# Reading an antibody interface with an RraB domain protein

The target is a protein containing a regulator of ribonuclease activity B (RraB) domain. The site is a stretch of β-sheet that mixes aromatic and acidic side chains, bordered by helices and loops.

Target sequence: MDLEDTRNLFANLRENTDWDINGPLLWGYFFVHSSAEPLQALADHLQAQGYSFVELFEQEPEEGGAPFHVLHVERVEIHDEASLDRRNQAFAALAAEKGVEDYDGMDVGPAPALQ

The binder is an antibody Fv, made of heavy-chain and light-chain variable domains.

Starting design: VH: EVQLVESGGGLVQPGGSLRLSCAASGFTFSDHYMNWVRQAPGKGLEWVGEIKTEWNGSTTHYAESVKGRFTISRDDSKNSLYLQMNSLKTEDTAVYYCARTTHIYEKGHVTILFDNPWGQGTTVTVSS VL: DIVMTQTPLSLSVTPGQPASISCKSSQSLIYRIFQILFNWVLQKPGQSPQRLIYEATNRSSGVPDRFSGSGSGTDFTLKISRVEAEDVGVYYCMQLYYPYTFGQGTKLEIK

Predicted complex (target, then binder):
Amino acid sequence: MDLEDTRNLFANLRENTDWDINGPLLWGYFFVHSSAEPLQALADHLQAQGYSFVELFEQEPEEGGAPFHVLHVERVEIHDEASLDRRNQAFAALAAEKGVEDYDGMDVGPAPALQ
Amino acid sequence: EVQLVESGGGLVQPGGSLRLSCAASGFTFSDHYMNWVRQAPGKGLEWVGEIKTEWNGSTTHYAESVKGRFTISRDDSKNSLYLQMNSLKTEDTAVYYCARTTHIYEKGHVTILFDNPWGQGTTVTVSS
Amino acid sequence: DIVMTQTPLSLSVTPGQPASISCKSSQSLIYRIFQILFNWVLQKPGQSPQRLIYEATNRSSGVPDRFSGSGSGTDFTLKISRVEAEDVGVYYCMQLYYPYTFGQGTKLEIK
Repeated sequence: MDLEDTRNLFANLRENTDWDINGPLLWGYFFVHSSAEPLQALADHLQAQGYSFVELFEQEPEEGGAPFHVLHVERVEIHDEASLDRRNQAFAALAAEKGVEDYDGMDVGPAPALQ
Repeated sequence: EVQLVESGGGLVQPGGSLRLSCAASGFTFSDHYMNWVRQAPGKGLEWVGEIKTEWNGSTTHYAESVKGRFTISRDDSKNSLYLQMNSLKTEDTAVYYCARTTHIYEKGHVTILFDNPWGQGTTVTVSS
Repeated sequence: DIVMTQTPLSLSVTPGQPASISCKSSQSLIYRIFQILFNWVLQKPGQSPQRLIYEATNRSSGVPDRFSGSGSGTDFTLKISRVEAEDVGVYYCMQLYYPYTFGQGTKLEIK
């Protein structure tokens, strides 16, 4: 993921949502690996850093490829294009450091209602 | 071929207990969240609850109408889902279906499928 | 709990004519920018239910293209461009925030 991907995401948010894109949103981050154990270890690390665990699941590719696992973590954050790009670079480096095959993507939703 | 087969239905009196089973085949059971849905005679569908996978702590969610009385569990070594029903009421009379949740992931996008097929159902009748 | 309200509750259609079913949720079903927690489910007479449409607009495998879903947020519509005899049954809308809830159902009949 690069700065152009980040700019495209923010353009989409401005065009297609009524959300306060300059305020807190629910940011999601996705890591992929051929097995679950390195992802579970990464999840523990990220939870200690204040991220929430959403789920860990297996995805089978359609045409006979090997299955892979997906880690989804999330946090309510304020981002702009530059800060999100920095986060994407940091998570790509973290995946490499922890032996996780790829930091594969991010998504975003409206901030959850207060408890 | 994916198959889900419910069993354990029957006639019970109010206040009684019953345990339903759902036997799964044709997919990796341990990778899927599992659901119970019921349908009272002549009425619509009502979700009963869901159990997540072991990697997700096997956590459960329930409809308010069954909380505290019903317990969902799973045994991944037997490819089986269970519904323990206690303190049964006449309004629990229904056909009970099981169904799986499937995740589809593509580069930061997750689709949650309440997936086909559903089981054929097992009938629970609660009457005095 | 999110309340799902379907209209109409019953629909009688001449074969070959279109049909339309509406569903309204008591709150927005948009979870993420590209993720809508809304399905259409069909139960044919004497059969188990089956998912027809997921994420408001996407047809499940094997569903004919005469079925189309539309809507976002709180207002959703299922359309059948030309009703056939095999389309009879009860159509439910369904939302996927915990606890999951269904609409009341719309019974489709051939007249």

Residues are numbered sequentially along each chain, not by an antibody convention. Every structure and binding outcome here is a computational estimate, and none has been measured.

## The heavy-chain loops on the sheet

Trial 1 combines heavy-chain Tyr33His, Gly108Asp and Val110Leu. Tyr33 hydrogen-bonds to target Glu55, Gly108 only grazes the sheet, and Val110 rests on target Phe30. What is the likely effect?

Prediction: Likely no real change, so the starting design stays.

His33 keeps the hydrogen bond, Asp108 bonds to the backbone of target Met106, and Leu110 also reaches target Phe57. Elsewhere, heavy-chain His103 loses its bond to target Glu55, so gains and losses may cancel.

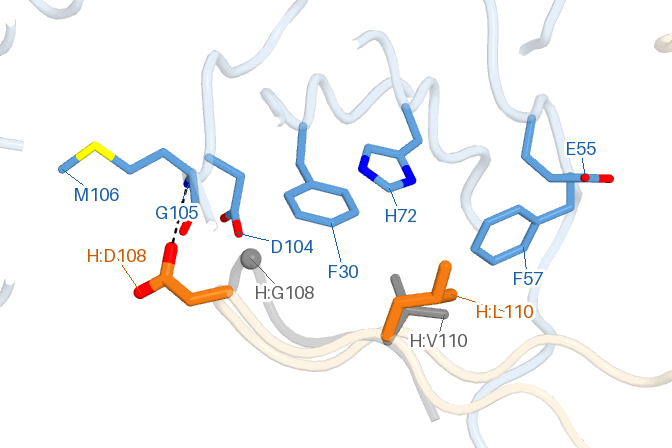
Heavy-chain Gly108Asp and Val110Leu near target Phe30, Phe57 and Met106, with old side chains gray, new ones orange and target residues blue. Here and below, any dashes link polar atoms that lie close in one sampled model; some don't hold up in repeat predictions, and the text doesn't count them.

Trial 2 makes heavy-chain Asn56Ser in CDR-H2. Asn56 lies against target Phe53 and Glu55 and hydrogen-bonds to the backbone of target Leu56. Does this substitution hurt binding?

Prediction: Yes, it is expected to hurt.

Ser56 hardly reaches the target. Serine is polar too, but probably too short to make the backbone bond.

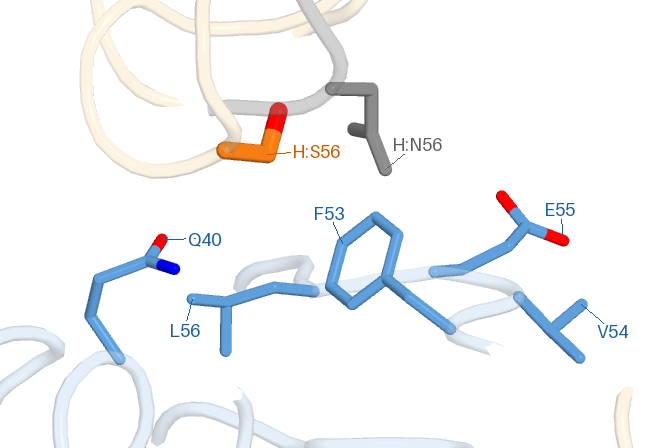
Heavy-chain Asn56Ser beside target Phe53, Glu55 and Leu56.

Trial 3 makes heavy-chain Lys107Ser in CDR-H3, where the lysine just brushes target Asp104. Relative to the best design so far, would this raise or lower binding?

Prediction: Neither; binding would likely stay as it is.

Serine makes the same marginal contact, suggesting that this side chain contributes little here. Lysine is retained.

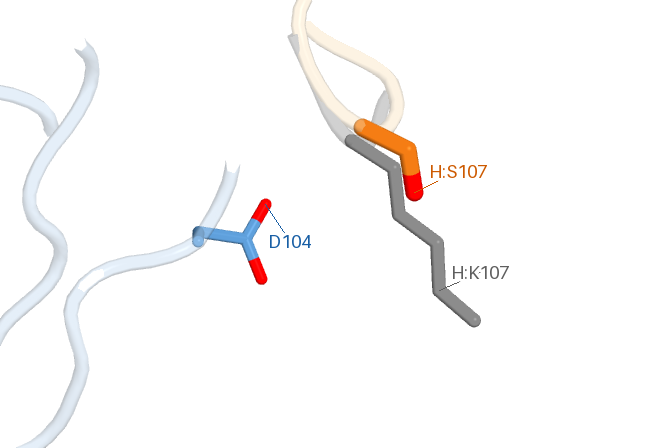
Heavy-chain Lys107Ser beside target Asp104.

Trial 4 combines heavy-chain Tyr33Leu, Asn56Lys and Tyr105Phe. Tyr33 and Asn56 bond to target Glu55 and Leu56. Tyr105, in CDR-H3, nestles among target Phe30, Phe57, Phe68 and Val70, hydrogen-bonding to target Asp104 and, through its backbone, to target Gln59. Would this be a step backward?

Prediction: Yes, modelled binding worsens greatly.

The antibody cannot be placed reliably, so its new contacts are unknown. Each substitution alters a hydrogen-bonding side chain, but none can be blamed alone.

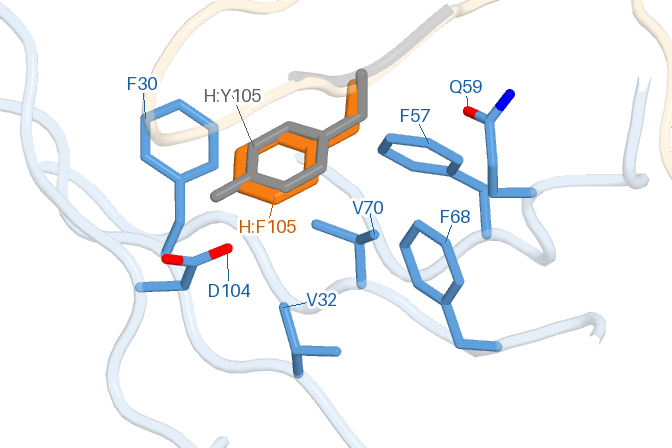
Heavy-chain Tyr105Phe with target Phe30, Phe57 and Asp104.

Trial 5 combines heavy-chain Asp31Gln, Tyr33Asp and Tyr105Trp. In CDR-H1, Asp31 sits against the like-charged target Glu58 and Tyr33 bonds to target Glu55, while Tyr105 occupies the target's aromatic patch. Does the binder attach better than before?

Prediction: No, it is predicted to attach less well.

Gln31 removes one pairing of negative charges, but Asp33 creates another with target Glu55. Trp105 keeps broad packing and the backbone bond, yet loses the bond to target Asp104. Either drawback could contribute.

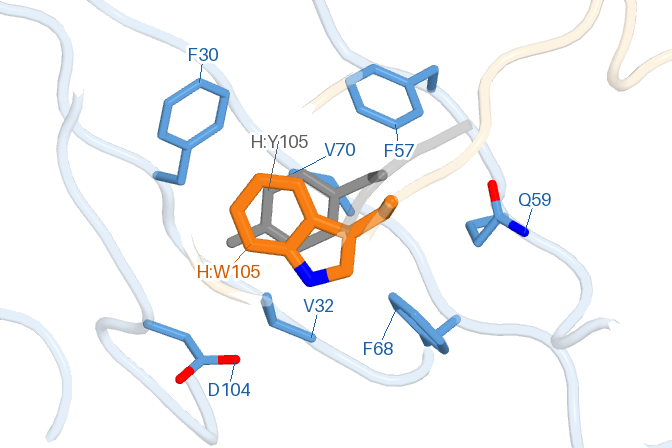
Heavy-chain Tyr105Trp among target Phe30, Val32, Phe57 and Asp104.

Trial 6 makes heavy-chain Tyr105Asp alone, replacing the ring that contacts the aromatic patch and target Asp104. What effect should we expect?

Prediction: Likely a large loss in binding.

Asp105 retains only a glancing contact with target Gln59. A short, charged side chain probably cannot cover this hydrophobic surface, and target Asp104 may repel it.

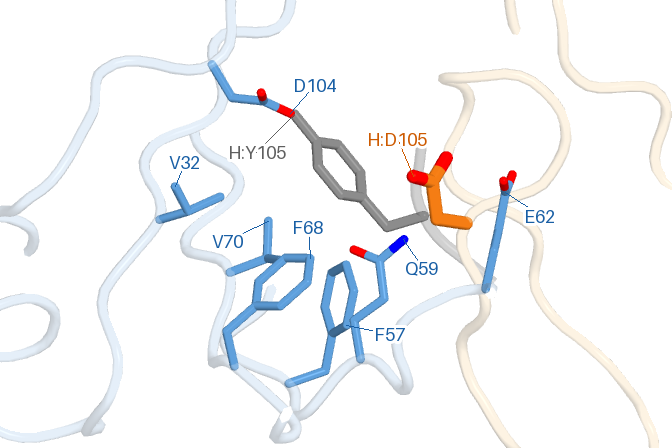
Heavy-chain Tyr105Asp with target Phe57, Gln59 and Asp104.

Trial 7 combines heavy-chain Asn56Ser, His103Tyr and Tyr105Arg. Asn56 holds the target backbone, His103 bonds to target Glu55 and leans on target Phe57, and Tyr105 covers the aromatic patch. Does binding suffer?

Prediction: Yes, computed binding suffers badly.

No dependable bound arrangement emerges. Asn56Ser is already unfavorable alone, and arginine may suit the patch poorly, but the shares of the loss cannot be separated.

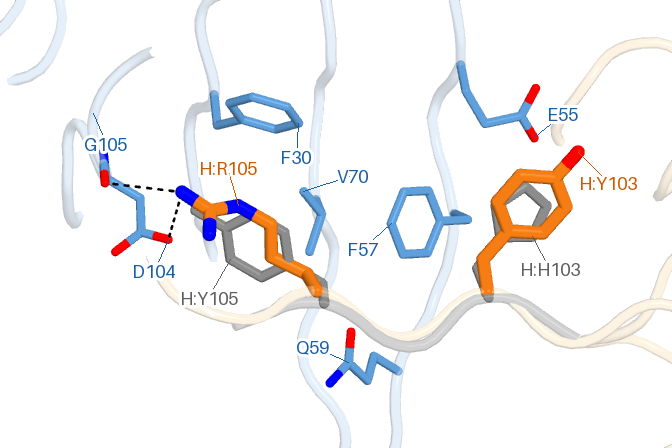
Heavy-chain Tyr105Arg and His103Tyr with target Phe30, Glu55, Phe57 and Asp104.

## The two flanks of the site

Trial 8 combines heavy-chain Thr53Val and Lys107Tyr with light-chain Ile33Val. Thr53 and Lys107 skim the target. Ile33, in CDR-L1, contacts target Leu13, Thr17 and Trp19 and pairs backbone to backbone with target Val108. Would binding rise or fall?

Prediction: Fall, most likely.

Val53 makes no lasting contact, and Tyr107 stays peripheral. Val33 keeps the backbone bond but packs only against target Trp19. That reduced hydrophobic reach is a plausible cause, though it is not isolated.

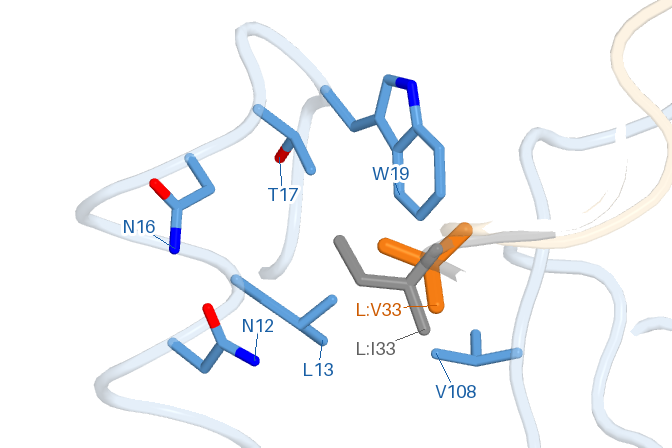
Light-chain Ile33Val near target Leu13, Thr17, Trp19 and Val108.

Trial 9 makes heavy-chain Asn56Phe, where asparagine touches target Phe53 and Glu55 and bonds to the target's Leu56 backbone. Would this set the binder back?

Prediction: Yes, predicted binding drops sharply.

Phe56 meets target Phe53, but its ring cannot form the hydrogen bond. Together with the serine result, this suggests that the position needs a polar group at a particular distance.

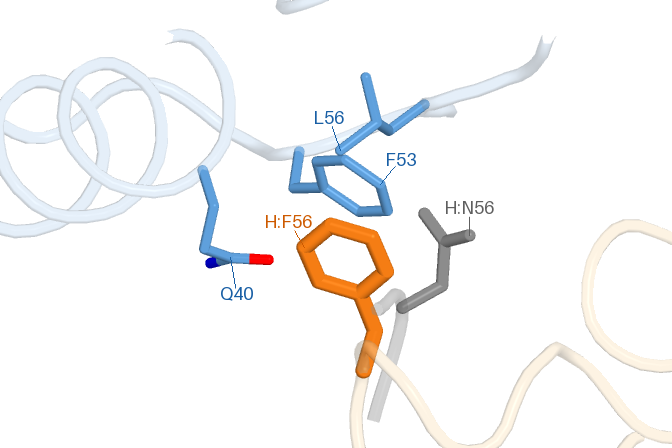
Heavy-chain Asn56Phe near target Gln40, Phe53 and Leu56, with the old binder laid onto the new pose.

## Around the target's acidic residues

Trial 10 makes heavy-chain His103Leu. The histidine lies against target Glu55 and Phe57 and hydrogen-bonds to the glutamate. Does the binder now attach better?

Prediction: Yes, it is expected to attach better, and this becomes the best design so far.

Leu103 touches both residues without the hydrogen bond. The contacts alone do not explain the gain, though leucine may fit more comfortably than a rigid ring.

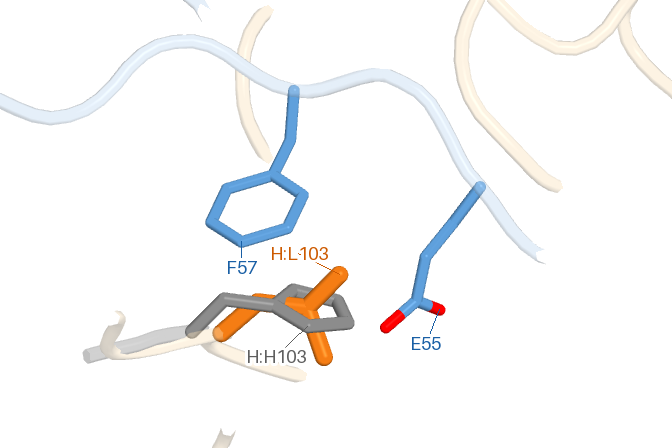
Heavy-chain His103Leu against target Glu55 and Phe57.

Trial 11 combines heavy-chain Asp31Lys and Lys52Thr with light-chain Arg32Leu. Asp31 adjoins target Glu58, and Lys52 grazes target Val54. Arg32 forms salt bridges with target Glu74 and Asp107 and hydrogen bonds with the target's His72 and Leu26 backbone. What is the likely result?

Prediction: Likely little change, and the substitutions are not kept.

Lys31 gains a salt bridge to target Glu58, while Thr52 has no stable contact. Leu32 preserves the arginine's packing but none of its polar bonds. These effects may offset one another, or each may be small.

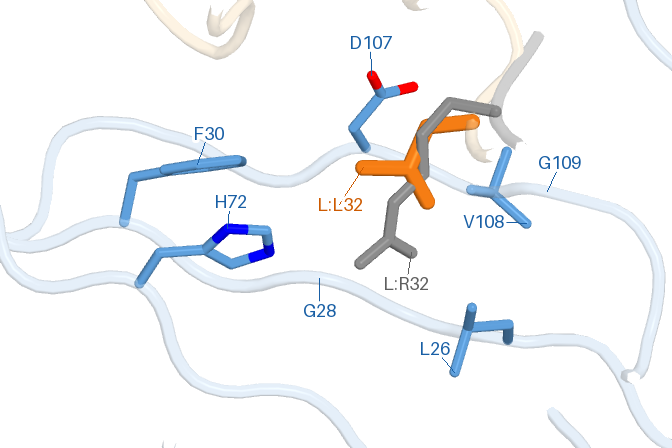
Light-chain Arg32Leu near target Leu26, His72, Asp107 and Val108.

Trial 12 makes light-chain Arg32Ser alone. Besides its polar network, the arginine rests against target Leu26, Asp107 and Val108. Does the substitution hurt?

Prediction: No, it is predicted to help, and Ser32 is carried forward.

Serine hydrogen-bonds to target Asp107, and light-chain Phe34 now touches that aspartate too. Perhaps the arginine's bonds do not repay the cost of stripping water from a long, charged side chain and holding it still.

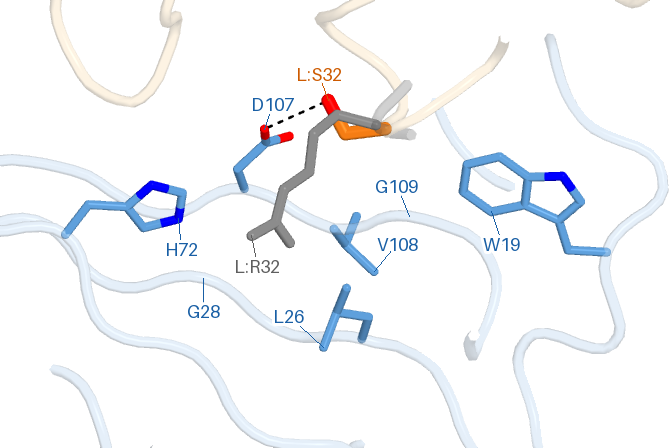
Light-chain Arg32Ser near target Leu26, His72 and Asp107.

Trial 13 makes heavy-chain Leu103Asn. In the best design so far, the leucine leans on target Phe57. Would this raise or lower binding?

Prediction: Neither, most likely, so leucine stays.

Asn103 keeps that contact and restores a hydrogen bond to target Glu55. Since the two similarly sized residues fare alike, size may matter more here than polarity.

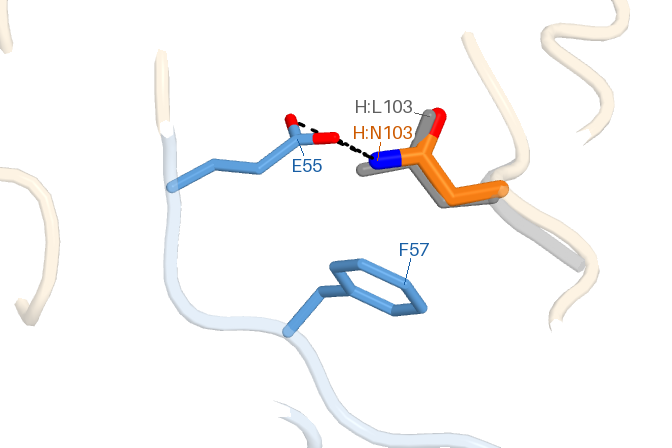
Heavy-chain Leu103Asn against target Glu55 and Phe57.

## Across the sheet

Trial 14 combines heavy-chain Trp55Leu and Val110Met with light-chain Phe34Asn. Trp55 spans target Ala36, Leu56, Glu58 and His69, Val110 touches target Phe30, and Phe34 touches target Asp107. Would this be a step backward?

Prediction: No, it is a modelled step forward, and all three substitutions are kept.

Leu55 retains target Ala36 and Leu56, Met110 bridges target Phe30 and Phe57, and Asn34 hydrogen-bonds to target Asp107. A polar partner plausibly suits that aspartate, but no substitution can take sole credit. Leu110 reaches the same two rings in trial 1 without a net gain.

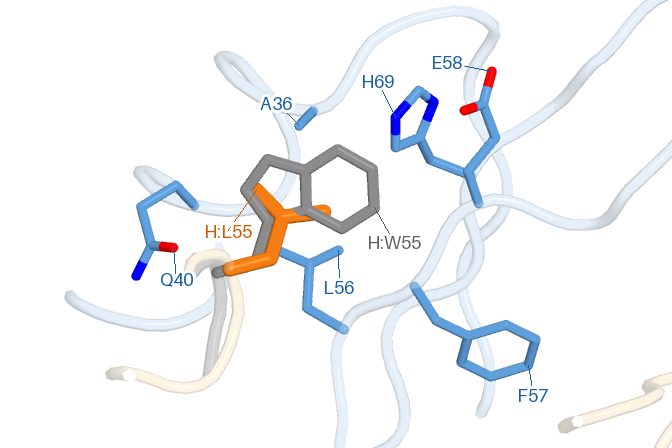
Heavy-chain Trp55Leu near target Ala36, Leu56, Glu58 and His69.

## The whole interface

The design from trial 14 ranks highest, with predicted binding far better than the start. It carries heavy-chain Trp55Leu, His103Leu and Val110Met, and light-chain Arg32Ser and Phe34Asn.

Final design: VH: EVQLVESGGGLVQPGGSLRLSCAASGFTFSDHYMNWVRQAPGKGLEWVGEIKTELNGSTTHYAESVKGRFTISRDDSKNSLYLQMNSLKTEDTAVYYCARTTLIYEKGHMTILFDNPWGQGTTVTVSS VL: DIVMTQTPLSLSVTPGQPASISCKSSQSLIYSINQILFNWVLQKPGQSPQRLIYEATNRSSGVPDRFSGSGSGTDFTLKISRVEAEDVGVYYCMQLYYPYTFGQGTKLEIK

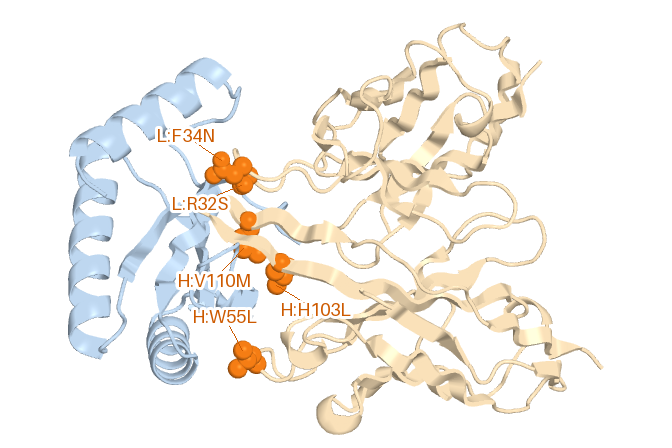
The final complex, with the target pale blue, the binder pale orange and side chains that differ from the start as orange spheres.

What does this target want from a binder? The predictions favor two heavy-chain anchors: Tyr105, which covers the aromatic patch and bonds to target Asp104, and Asn56, which reaches the backbone of target Leu56. Around them, heavy-chain position 103 prefers a medium-sized leucine or asparagine. The favored design also has heavy-chain Tyr33 bonding to target Glu55, with heavy-chain Leu55 and Met110 supplying hydrophobic packing.

On the light-chain side, the predictions favor small polar partners for target Asp107, namely Ser32 and, less certainly, Asn34. Between them, Ile33 pairs with the backbone of target Val108 and reaches target Leu13 and Trp19.

They disfavor a shorter or aromatic side chain at heavy-chain 56 and a charged one at heavy-chain 105. More tentatively, they disfavor an acid at heavy-chain 33 and a shorter side chain at light-chain 33. Extra salt bridges and hydrogen bonds do not by themselves ensure better predicted binding.